The target is an HTH asnC-type domain-containing protein.

Target sequence: MLDAVDRRLLALLQADARLGYLELGEAVGLSGPAAYQRVRKLEESGVLTGYHAAVRPGAVGRPLVAFLRVVPAAAADLRRIEETWRAMPEVAECHLLTGTVGYLVKLRLGEIVELEGHLDALRRSGCAVTVEIAVATPFERGAVPVA

Starting binder sequence: RQITIKKGGLTREEIDQQILEILREYIGKSLLELRYERDKEKNVEIYRFEFDDELLIVIVDLN

The predicted pose of the binder on its target:
Amino acid sequence: MLDAVDRRLLALLQADARLGYLELGEAVGLSGPAAYQRVRKLEESGVLTGYHAAVRPGAVGRPLVAFLRVVPAAAADLRRIEETWRAMPEVAECHLLTGTVGYLVKLRLGEIVELEGHLDALRRSGCAVTVEIAVATPFERGAVPVA
Amino acid sequence: RQITIKKGGLTREEIDQQILEILREYIGKSLLELRYERDKEKNVEIYRFEFDDELLIVIVDLN
């Protein structure tokens, strides 16, 4: 069960993962060592899953967002399909959804033409696929509300 | 429907942005197929966007 201190630490770390334990402690009313122990428990329990830099995709040549709606072949090995996508760095998200479609796969691409290869590969594997190209992305948010 | 973009000095990213602007007219339509080809004789690139109820062709003129 997360208490109020845990939630504040998670909020602070999601906003700036470079904060030191002394700074974290000062923000939540703990000593540096006490803040360290709290954060370590969050890590050990799996609540805090890691630390990452945030990157603007357009700045690194990947401004395009597209979604694939994938209906796997009836005999498809779903674990193998998911592992194939997991190995592709341009696949940002993979969701198995309720309804008749199956998977929703988010791609970060450099150019529109890259979609052709993705569609062809899925069709060769027997999947039905449709595409939705994000014509704009008003916002994306990585932080999870903890309050 | 067919639309031509003149490449001129535009980068690939700038061309793709113009294509995305055209695609704003197609919000709410299902895209079923995308085909790209380069026609060297006419010196154009051809994008075929097949929606469930119509075909959009975007030609990028490289001349």

All structures and binding outcomes here are computed predictions, not measurements.

Assuming the binder acquires L20F+R24I, the complex is predicted to be less stable. In the starting design, these first-helix residues rest against target L64 and V135, respectively. The candidate cannot be placed reliably on the target, so its new contacts are unknown, and neither substitution can be blamed individually.

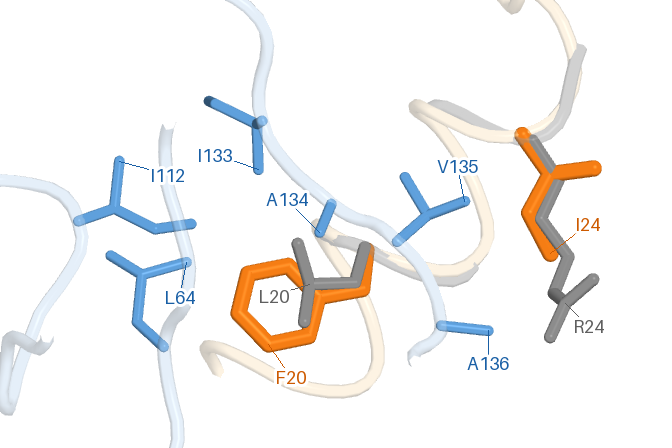
L20F+R24I is shown near target L64 and V135, with old side chains gray, new ones orange and target residues blue. These views use one predicted model apiece and draw its polar contacts as dashes; a bond that most other predictions lack is treated as absent in the text.

For L31Y+R35E, the computed effect on binding is unfavorable. On the binder's second strand, L31 pairs its backbone with target V131 and touches target I133, while R35 forms salt bridges with target E116 and D120. No dependable pose emerges for the candidate. Glutamate may be repelled by those acids, and the tyrosine hydroxyl may be costly to bury.

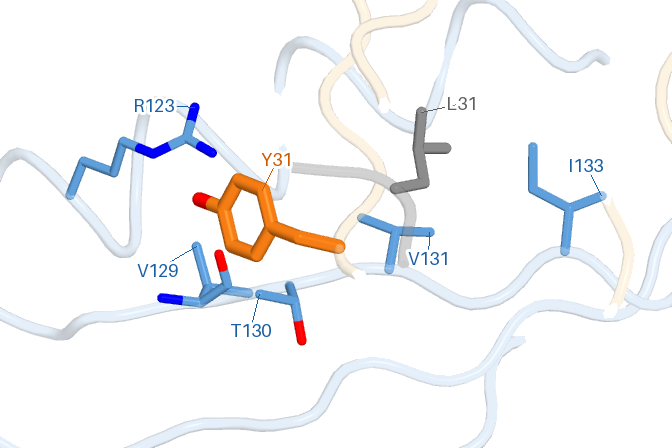
L31Y is overlaid on the earlier design's pose, beside target V131 and I133.

After R35K, predicted binding is about unchanged, and the starting design remains the current lead. Lysine keeps the salt bridge to target D120 and loses the one to E116, but it also avoids arginine's close approach to the positive target R123. These changes may offset each other.

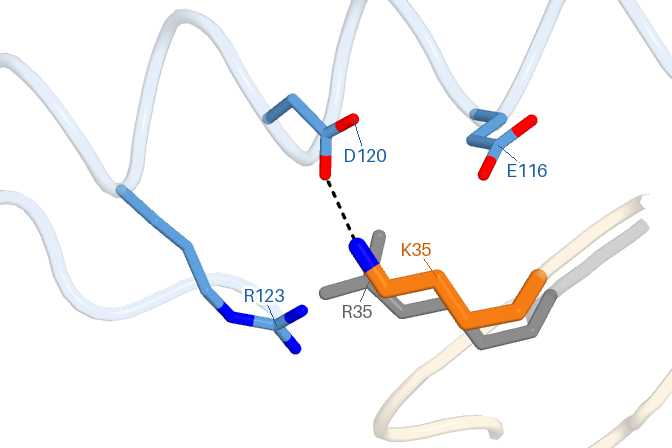
R35K is shown with target E116, D120 and R123.

In the L20N candidate, modelled recognition of the target is poorer. Leucine lies against target L64, whereas the asparagine version has no trustworthy placement. Since the earlier pair containing L20F also fares worse, both leucine's shape and its nonpolar character may matter.

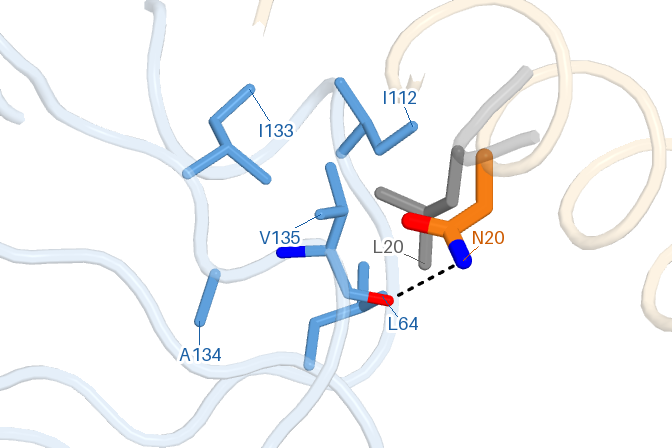
L20N is shown near target L64, I112 and I133.

With L31F, the complex is expected to be far more stable, and this candidate becomes the current lead. Phenylalanine keeps leucine's backbone hydrogen bond to target V131 and its packing against V131 and I133. The partners are the same, so they alone do not explain the gain, but the larger ring plausibly fills this hydrophobic patch better.

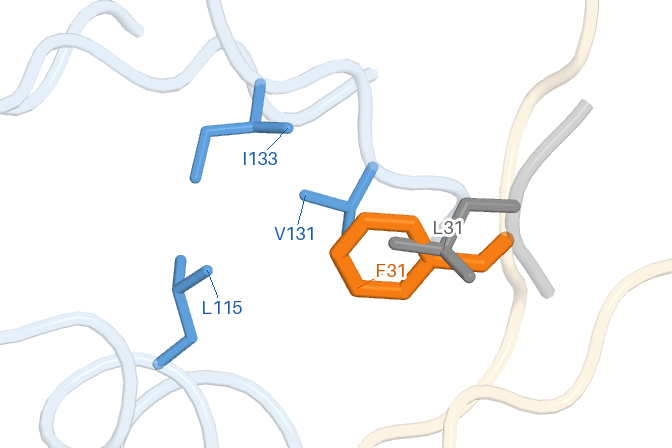
L31F is shown with target L115, V131 and I133.

For E13R+L34F, the predicted effect on binding is strongly unfavorable. In the binder's helix, E13 only grazes target P63, while arginine lies against it and hydrogen bonds to the backbone of target G58. On the second strand, L34 touches target I112, and phenylalanine also reaches L115 and L119. Nearby, however, binder S30 loses its hydrogen bond to target E132, binder F31 its backbone bond to target V131, and binder L32 its contact with target T130. The strand pairing appears to loosen.

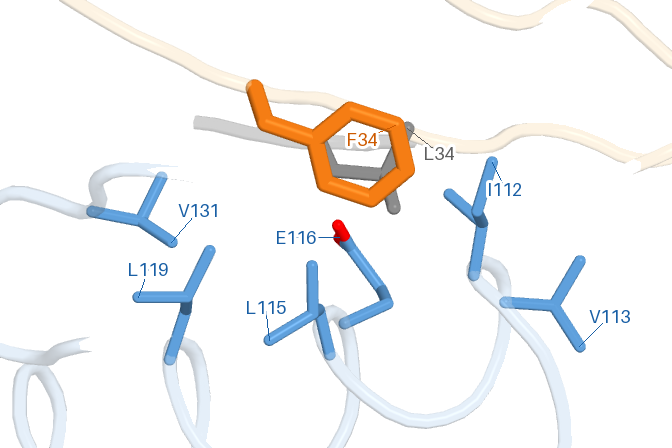
L34F is shown among target I112, L115, L119 and V131.

After F31L+E33D, predicted binding is reduced. Leucine still touches target V131 and I133, and the shorter acid at strand position 33 keeps the salt bridge to target R123 while packing against it. Binder R35 gains packing with target E116, but binder L34 loses target I112. Giving up the beneficial phenylalanine is the likely cost, though E33D is not isolated.

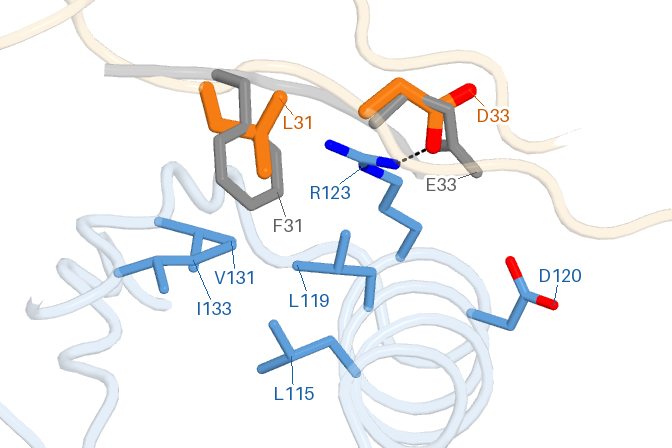
F31L+E33D is shown with target R123, V131 and I133.

With L34F alone, modelled recognition of the target is much poorer. The ring again extends from target I112 to L115 and L119, and binder Y36 gains packing against target E116, but binder positions 30 to 32 lose the same contacts as with E13R+L34F. L34F is therefore enough to cause that disruption. In this sequence, the extra bulk may lever the two strands apart.

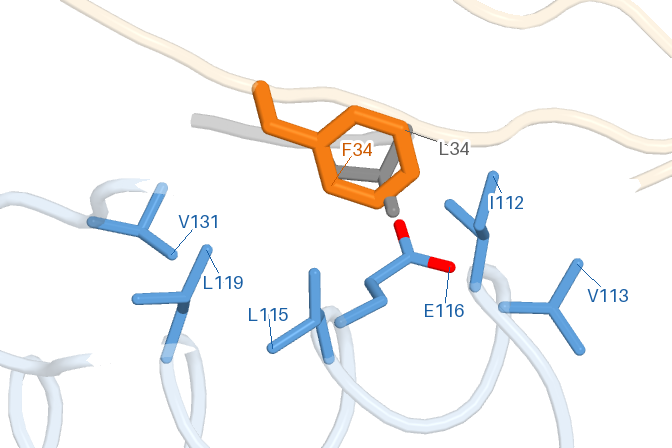
L34F is shown with target I112, L115, E116 and L119.

If the binder takes on R12N, the complex is predicted to be far less stable. This helix position trades packing against target E111 for a hydrogen bond to it, while binder S30 goes from hydrogen bonding with target E132 to merely touching it. Arginine's length and positive charge may suit the acidic E111 better than a short, neutral amide does.

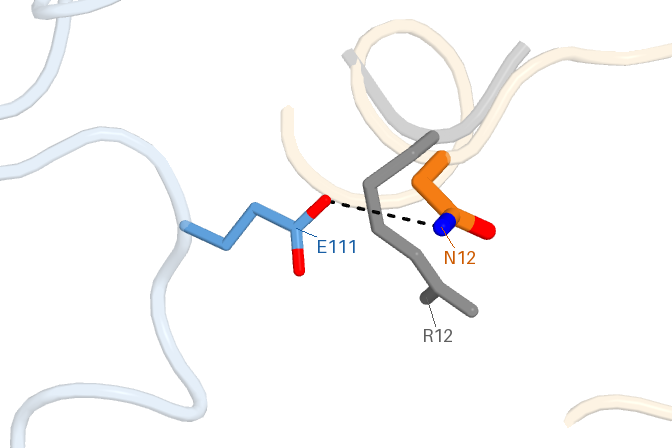
R12N is shown beside target E111.

For E13R alone, the computed effect on binding is neutral, and the substitution is not kept. Arginine replaces a glancing contact with target P63 by packing against G58 and P63 and hydrogen bonding to the G58 backbone. These additions may only repay the cost of holding a flexible side chain still.

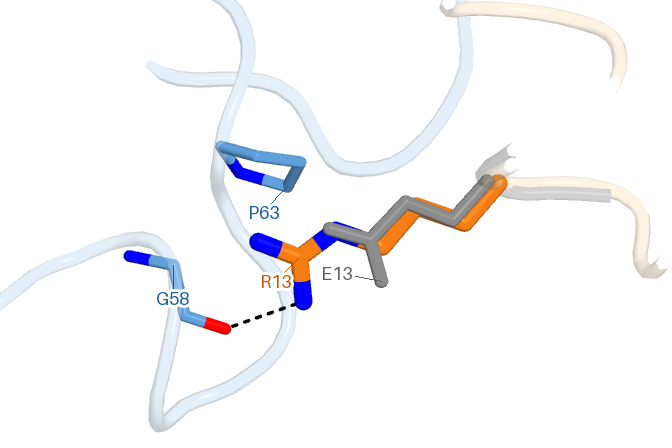
E13R is shown with target G58 and P63.

After Y36F, predicted binding is essentially unchanged, and the current lead stands. Either ring at this second-strand position rests on target V113, and the hydrogen bond to target E116 persists because it uses the binder's backbone. The hydroxyl appears dispensable.

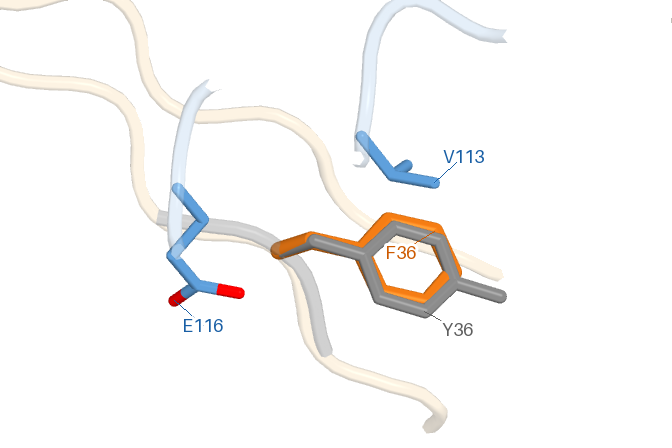
Y36F is shown with target V113 and E116.

In the F31Y+R35Y candidate, recognition of the target is predicted to be much poorer. No reliable pose is available to compare with the current lead. Tyrosine at 31 would bring a polar group toward target V131 and I133, and tyrosine at 35 cannot form the salt bridges to target E116 and D120. Either could account for the loss.

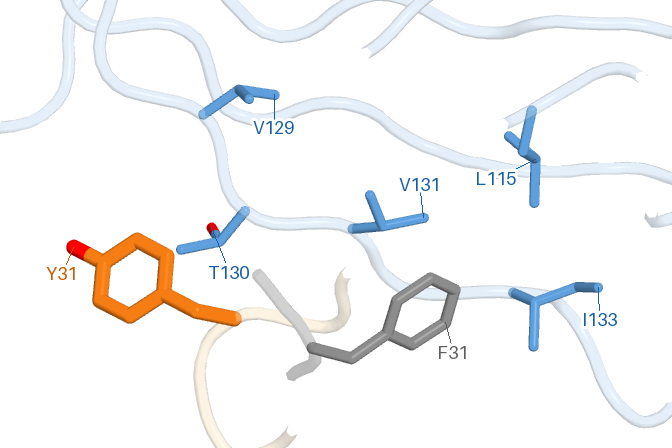
F31Y is overlaid on the earlier design's pose, near target L115, V131 and I133.

Assuming the binder acquires L32S+L34F, the complex is expected to be more stable, and this candidate becomes the current lead. Position 32 exchanges packing against target T130 for a backbone hydrogen bond to target R123. Position 34 expands from target I112 to cover V113, L115 and E116 as well, this time without L119. Binder F31 keeps its backbone pairing and gains target L115, and binder S30 adds packing against target E132. Binder E33 no longer crowds the like-charged target D120, though binder L20 loses target I112. Since L34F alone is so damaging, the small serine probably lets the strand accommodate the ring. L32S is not tested by itself.

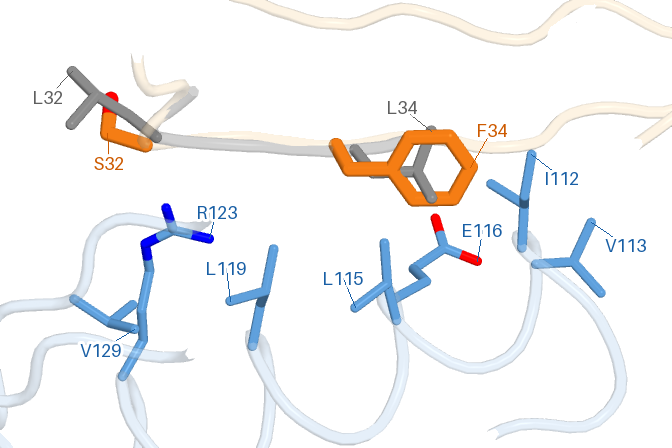
L32S+L34F is shown with target I112, V113, L115, E116 and R123.

For F34K, the modelled effect on binding is strongly unfavorable. Lysine still touches target I112 and L115 and forms a salt bridge with E116, but it gives up V113. Binder R35 loses its bridges to target E116 and D120, and binder F31 loses target L115, although binder L20 regains target I112. The new charge seems to compete with R35 while covering less hydrophobic surface.

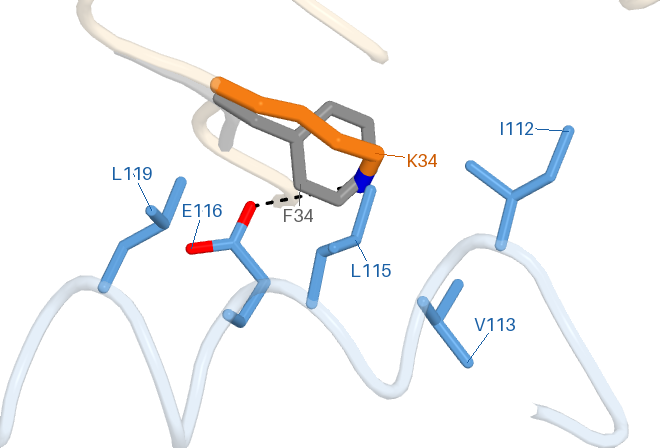
F34K is shown with target I112, V113, L115 and E116.

After S30T, predicted binding is reduced. Threonine at this loop position still touches target E132 but lacks serine's hydrogen bond to it, and binder F31 loses contact with target I133. The added methyl group may turn the hydroxyl away and shift the neighboring ring.

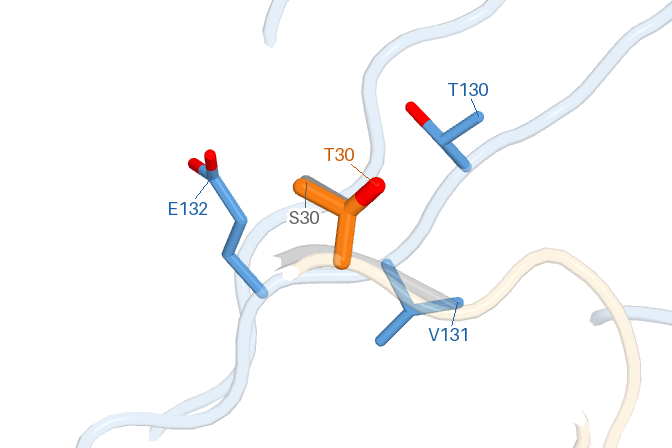
S30T is shown beside target T130, V131 and E132.

In the I27M+F31M candidate, computed recognition of the target is much poorer. Loop position 27 still meets target V135. Methionine at 31 retains target V131 and I133 but not L115, and binder S30 loses its packing against target E132. Removal of the ring is a plausible cause, given the other results at 31, but I27M may contribute.

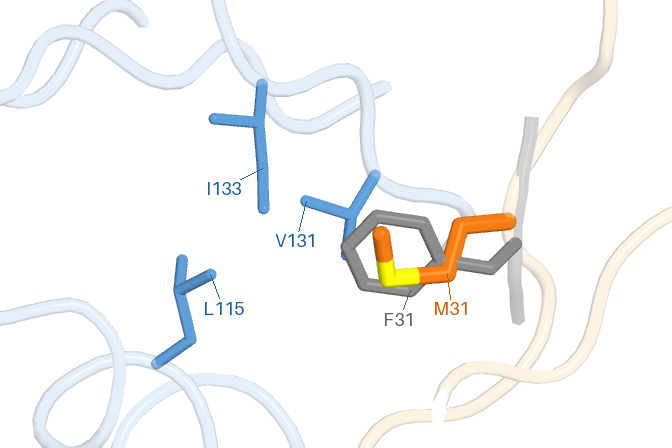
F31M is shown with target L115, V131 and I133.

With R24K, the complex is predicted to be about as stable as before, and the substitution is not kept. Both side chains reach from the helix to target V135, presumably through their similar hydrocarbon stems.

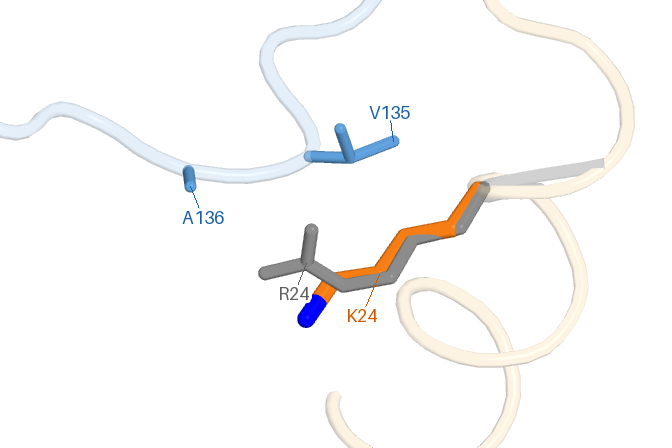
R24K is shown near target V135 and A136.

The best design overall carries L31F+L32S+L34F. It is predicted to bind far better than the starting design, and its interface is modelled with confidence.

Final binder sequence: RQITIKKGGLTREEIDQQILEILREYIGKSFSEFRYERDKEKNVEIYRFEFDDELLIVIVDLN

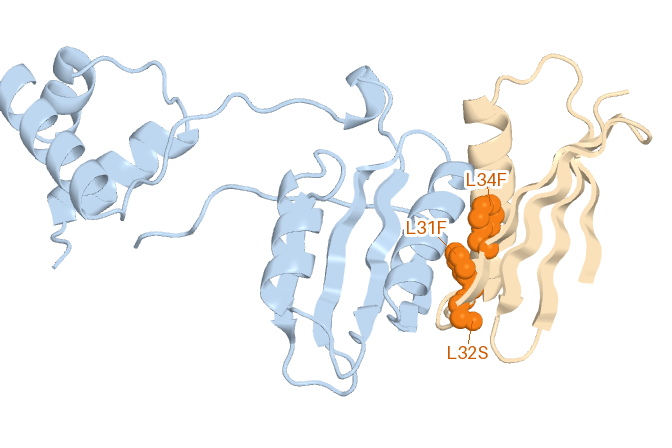
The final complex is shown with the target pale blue, the binder pale orange and the L31F+L32S+L34F side chains as orange spheres.

The predictions favor a binder strand that pairs with the backbone of target V131 and covers the adjacent hydrophobic surface. Phenylalanine is the best residue tried at binder position 31, against target L115, V131 and I133. Phenylalanine at 34 covers target I112, V113 and L115, and is favored with serine at 32 but not with leucine there.

Around this core, the predictions favor keeping binder S30 for its hydrogen bond to target E132, binder R12 against target E111, and binder L20 against target L64. The charges are complementary, with an acid at binder 33 facing target R123 and arginine or lysine at binder 35 facing target D120. E13R, R24K and Y36F are tolerated without benefit. The changes to avoid are asparagine at binder 12 or 20, threonine at 30, lysine at 34, and added bulk that costs the strand pairing. Tyrosine at 31 and loss of the positive charge at 35 also look unfavorable, though they are only tested together.